Engineer: A phenylalanine stands out in the loop that begins our target, an Ig-like domain-containing protein.

The target sequence is: FIFGTETLGRVPPSLTVLAPSSEELQQGKATVMCVANKGFPSDWRLSWKVDGRSSSGEESRSPGALQNDGHYSWSSTLRLPADQWEKVGSVTCEATQGSHTPLSETLMTDQCSQS

The starting 94-residue minibinder is: SSAKLSEAEFVSRMKEVGKMSPEEAEEVVRVLINRAKAKKEQGKSKEHLLKELKVIERNMMKRGREKGMSEEEARRQVKAFREAYIQFLNNLYN

Computed backbone of the complex, before any changes:
């Protein structure tokens, strides 16, 4: 009895962090979204850091969804009032599985040009 | 090769070989099936999937050693899995 999820290999997901839309910000709210694609197995978890500190703010997480390619995807949102968002310098989405070192993707909110 | 297993027959065979919880066994088999179908849709050959199968077999042997299973029993389980998966691939690529 040696066939199981671990025999299929561990695959870290790709992370993308999406900034709030300008329309949402004009309404006084900021939703930051993290999408984790093509991970395995299903027990990867997403978490947030704001300016390097763990966030316990309002978060919403999806359960892992099995994709047609035999991997999982997840999403997470972090919601803040827009006036709090204006004071944030960075937001980081971290993905963890088991006791392995986390992987992360950071969105910098400072004055970097994005032409 | 003349031997083929339908998707449903492959699932049934794997439940018999794998003495796991029914839930875990079904999840792993669904992942395998989805991966094989996706690779075929991407134009990958059956030979490509057979190379990936060798990696899965090595991982199974490693897991057998970690669980204290005899090498003979681990090879028996790997052989059963390999034969079923190849027959499923024969059906998938018919």
């Amino acid at each position: 009895f040696i066939f199981g999820t671990e025999t299929l290999g561990r695959v870290p997901p790709s992370l993308t962090v999406l900034a709030p839309s300008s329309e949402e910000l004009q309404q006084g709210k900021a939703t930051v979204m993290c999408v984790a694609n093509k991970g395995f197995p299903s027990d990867w978890r997403l978490s947030w850091k704001v300016d390097g500190r763990s966030s316990s703010g309002e978060e919403s997480r999806s359960p892992g969804a099995l994709q047609n390619d035999g991997h999982y995807s997840w999403s997470s949102t972090l919601r803040l009032p827009a006036d709090q968002w204006e004071k944030v310098g960075s937001v980081t989405c971290e993905a963890t599985q088991g006791s392995h070192t986390p992987l992360s993707e950071t969105l910098m909110t400072d004055q970097c040009s994005q032409s | 090769s003349s031997a083929k297993l339908s998707e449903a027959e492959f699932v049934s065979r794997m439940k018999e070989v794998g003495k796991m919880s029914p839930e875990e066994a079904e999840e792993v088999v669904r992942v395998l099936i989805n991966r094989a179908k996706a690779k075929k849709e991407q134009g990958k050959s059956k030979e490509h999937l057979l190379k990936e199968l060798k990696v899965i077999e090595r991982n199974m042997m490693k897991r057998g050693r970690e669980k204290g299973m005899s090498e003979e029993e681990a090879r028996r389980q790997v052989k059963a899995f390999r034969e079923a998966y190849i027959q499923f691939l024969n059906n998938l690529y018919n």

Analyst: That is target F3, which binder M14, V28, L32, I56, M60 and F81 surround. I mark target residues as such; all others are the binder's. Every structure and outcome here is computed, and none is experimentally tested.

Engineer: Is binding lost with V28F?

Analyst: No, a gain is predicted, and this becomes the running best. On helix 2, the new ring keeps valine's contacts with target F3, T5 and L8, though not G4. It plausibly fills this nonpolar patch more completely.

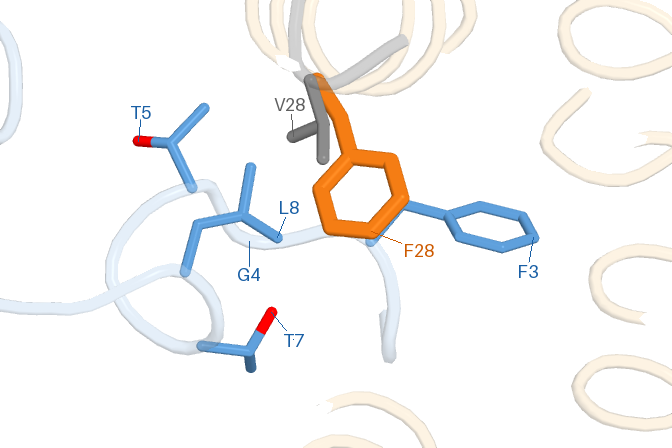
V28F beside target F3, T5 and L8, with the old side chain gray, the new one orange and target residues blue. Only one of the repeated predictions is pictured each time, with dashes for its possible hydrogen bonds; only those that persist from model to model count as bonds in the text.

Engineer: Would M60V likely compromise the binder's hold?

Analyst: Yes, severely, the prediction suggests. Methionine on helix 3 rests against target I2, F3 and T7. With valine, no reliable bound arrangement emerges. Its branching next to the backbone may suit this helical site poorly.

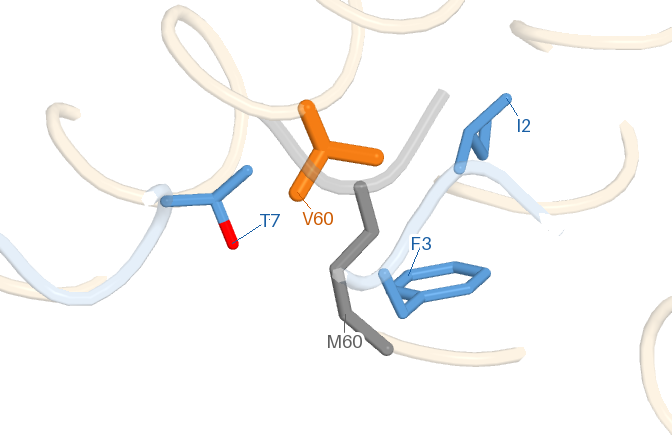
M60V with target I2, F3 and T7.

Engineer: Assess whether M60A is likely to gain or lose affinity.

Analyst: Likely to lose it, though less than with valine. Alanine still meets target I2 and F3 but no longer reaches T7, presumably leaving the site underfilled.

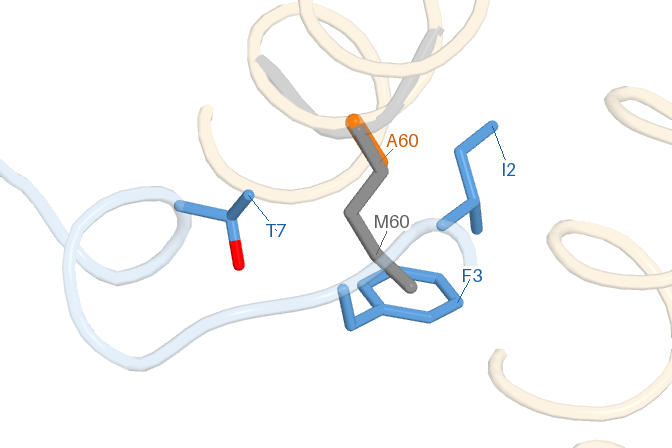
M60A with target I2, F3 and T7, the old binder overlaid on the new pose.

Engineer: Is binding lost with A38L/N59Y?

Analyst: Yes, predicted binding declines sharply. A38 on helix 2 touches target D69, and N59 on helix 3 hydrogen-bonds to the backbone of target T7. The variant cannot be placed with confidence. Crowding is possible, but neither replacement can be blamed separately.

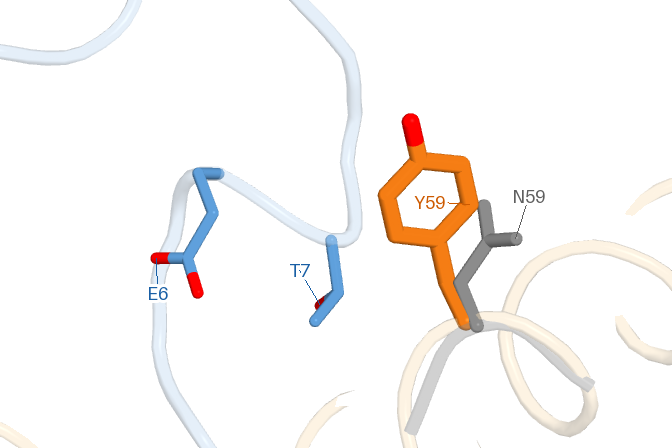
N59Y near target E6 and T7, the variant overlaid on the earlier pose.

Engineer: Would E24R/A25L likely weaken the hold?

Analyst: Unlikely; it probably stays about the same, and the pair is not kept. On helix 2, arginine gives up glutamate's contact with target F1, while leucine leans on target F3, which alanine only grazes. These changes may offset each other.

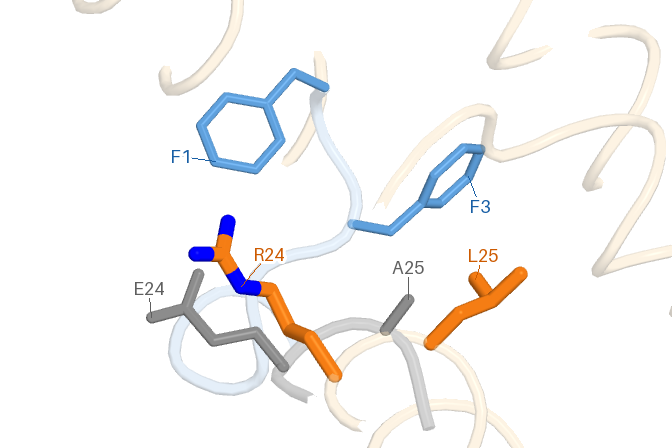
E24R/A25L with target F1 and F3.

Engineer: Is M60L likely to gain or lose affinity?

Analyst: Likely to gain, so it joins V28F in the running best. Leucine meets target I2, F3 and T7, just as methionine does. I infer that it supplies the nonpolar bulk alanine lacks, suits a helix better than valine and is less flexible than methionine.

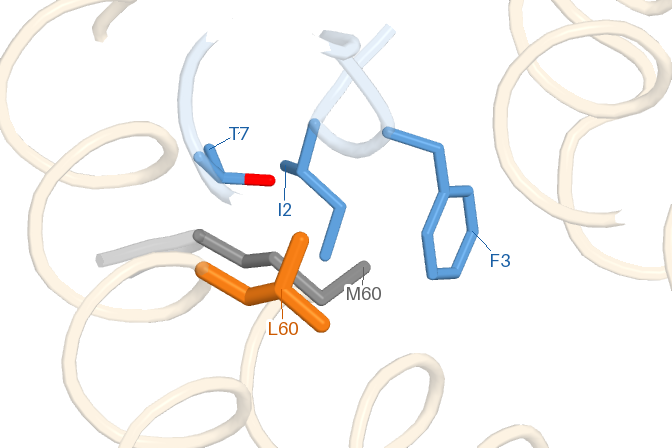
M60L with target I2, F3 and T7.

Engineer: Is binding lost with R35F?

Analyst: Yes, modelled binding falls steeply. From helix 2, arginine hydrogen-bonds to the backbone of target L8 and G70 and lies against target F40. Phenylalanine retains only the contact with target F40, and its ring cannot donate those bonds.

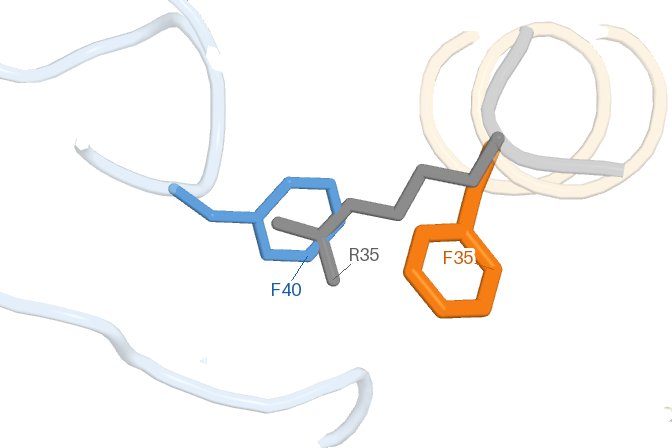
R35F with target F40, the old binder overlaid on the new pose.

Engineer: Would E27D likely compromise the hold?

Analyst: Yes, probably by a lot. This helix 2 glutamate touches target T5 and hydrogen-bonds to target S42 and Y72. Aspartate merely brushes the threonine and loses the bonds. It has the same charge but, being a carbon shorter, apparently lacks the reach.

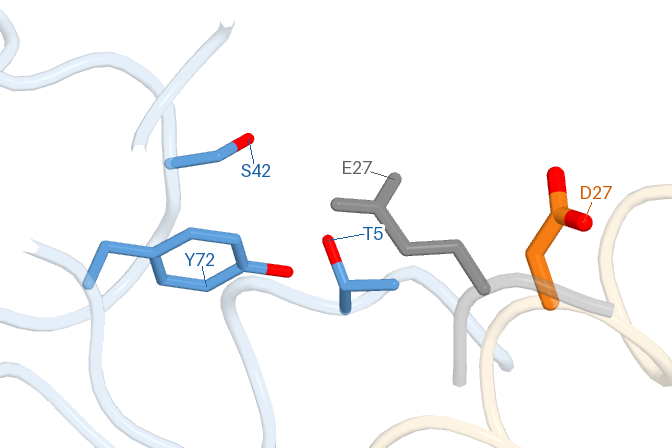
E27D with target T5, S42 and Y72.

Engineer: Assess which way affinity goes with K67Q.

Analyst: Likely up, and the replacement is carried forward. Lysine on helix 3 lies against target F1, whereas glutamine hardly meets it in this trial. Neighboring contacts shift both ways and do not clearly explain the gain.

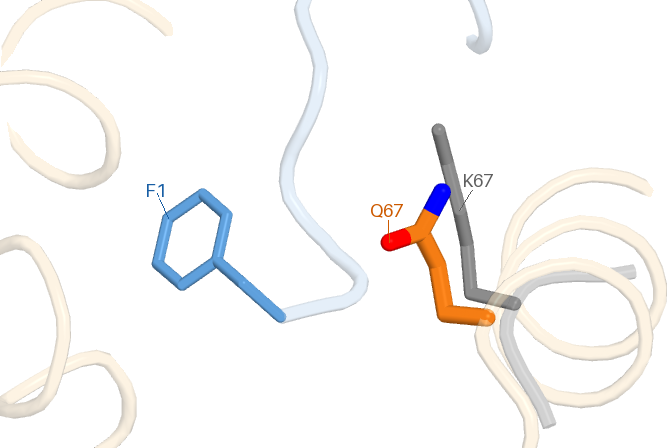
K67Q with target F1.

Engineer: Is binding lost with F81V?

Analyst: Yes, a large decline is predicted. Valine still touches target F3 from helix 4, but L60 and Q77 lose their contact with it. The larger F81 may organize the whole pocket around that target ring.

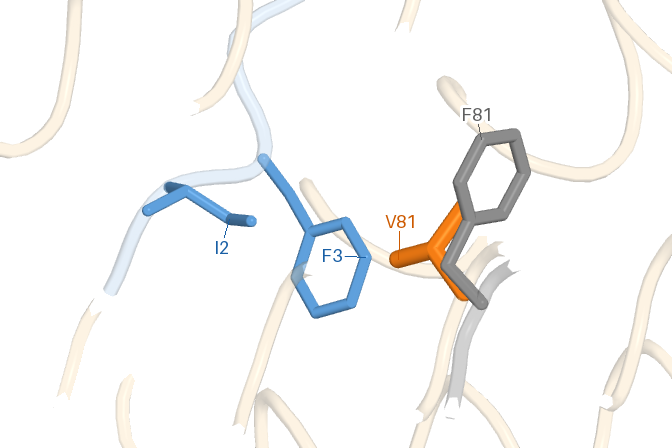
F81V with target I2 and F3.

Engineer: Would M20E/E41R likely loosen the hold?

Analyst: Unlikely; it would probably tighten, and both enter the running best. Loop position 20 only skims target F1 before and after. On helix 2, E41 has no steady partner, whereas arginine hydrogen-bonds to the backbone of target N68. That bond may help, though this trial cannot separate the replacements.

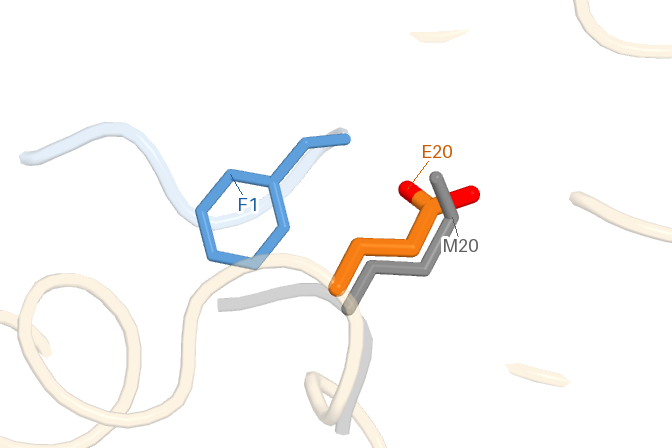
M20E with target F1.

Engineer: Assess whether R41H is likely to gain or lose affinity.

Analyst: Likely to lose it. Histidine drops the bond to target N68 and finds no lasting contact, which supports the idea that arginine's reach is useful here.

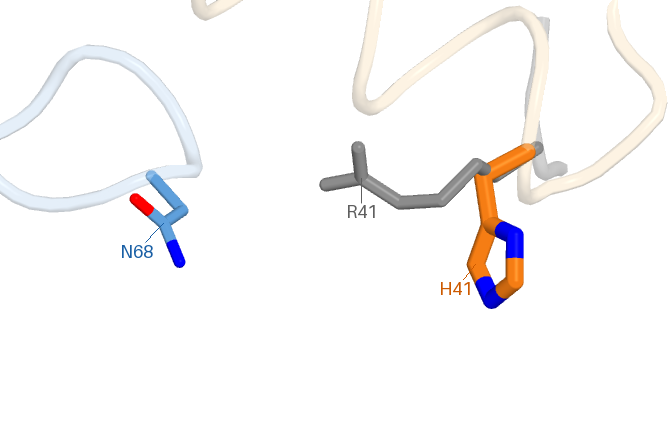
R41H with target N68.

Engineer: Is binding lost with N34L/R35V?

Analyst: Yes, computed binding drops heavily. On helix 2, N34 hydrogen-bonds to the backbone of target Q67 and touches target N68; leucine meets target L66 instead. Valine loses arginine's bonds to target L8 and G70. Lost backbone bonding is a plausible cause, with each replacement's share unresolved.

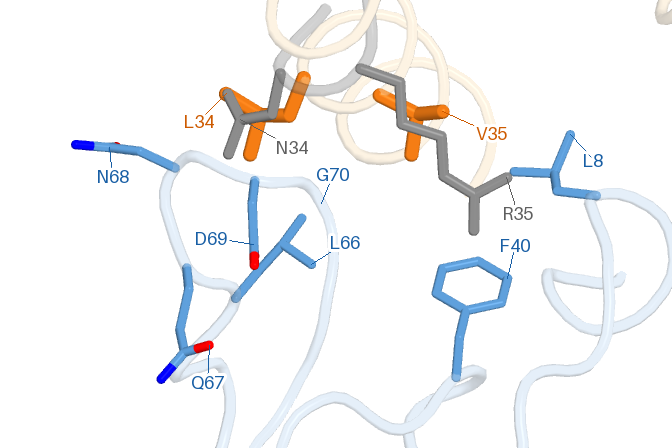
N34L/R35V with target L8, F40, L66, Q67, N68 and G70.

Engineer: Would N34A/Q67E likely compromise the hold?

Analyst: Unlikely; it probably stays level, and the running best is unchanged. Alanine gives up the bond to target Q67. The binder's own Q67 now bonds to the backbone of target F1, which glutamate scarcely touches. These bonds seem dispensable, unless the replacements compensate for each other.

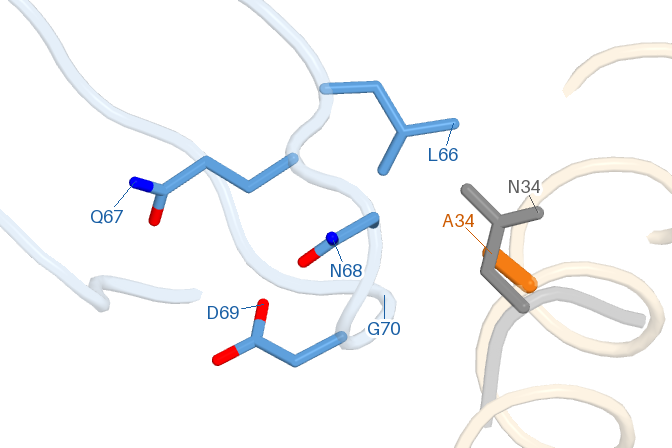
N34A with target Q67, N68 and G70.

Engineer: Is L60Q likely to gain or lose affinity?

Analyst: Likely to lose a great deal. Glutamine reaches target I2, F3 and T7 just as leucine does, so the contacts alone don't explain it. Burying a polar amide among greasy side chains is probably costly.

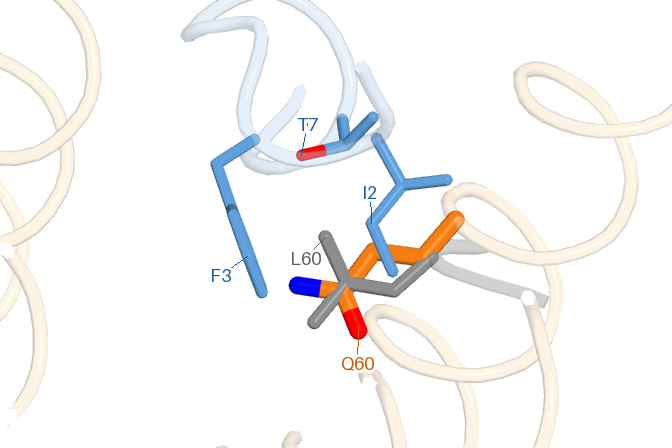
L60Q with target I2, F3 and T7.

Engineer: Is binding lost with R35Q?

Analyst: Yes, it is expected to be far weaker. Glutamine only grazes target L8, F40 and G70, without arginine's backbone bonds. Together with phenylalanine and valine, it suggests that this position needs both length and hydrogen-bond donors, and perhaps positive charge.

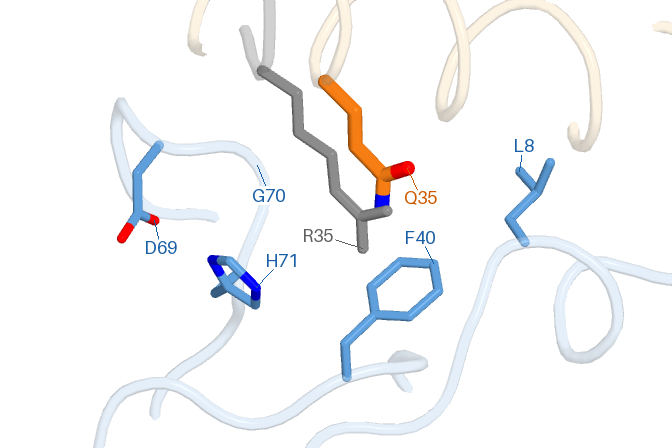
R35Q with target L8, F40 and G70.

Engineer: Which variant ranks highest overall?

Analyst: The one carrying M20E/V28F/E41R/M60L/K67Q. It is predicted to bind far better than the start, with a confidently modelled interface.

Its sequence is: SSAKLSEAEFVSRMKEVGKESPEEAEEFVRVLINRAKAKKRQGKSKEHLLKELKVIERNLMKRGREQGMSEEEARRQVKAFREAYIQFLNNLYN

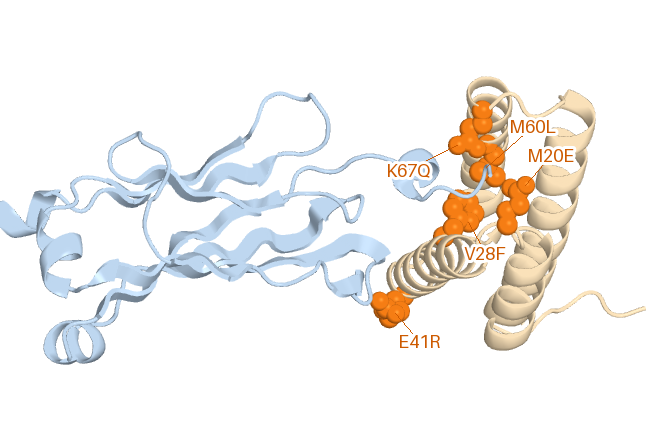
The whole final complex, target pale blue and binder pale orange, with side chains that differ from the start as orange spheres.

Engineer: What does this target want from a binder?

Analyst: The predictions favor a well-filled nonpolar pocket around target I2, F3 and L8, with aromatic rings at binder positions 28 and 81 and leucine at 60. They also favor long polar side chains on helix 2: E27 reaching target Y72, R35 bonding to the backbone of target L8 and G70, and R41 to that of target N68. Positions 24, 25 and 34 look more tolerant, though only paired replacements support that. The predictions argue against shortening E27 or F81, replacing R35 or R41, and putting a small, beta-branched or polar residue at 60.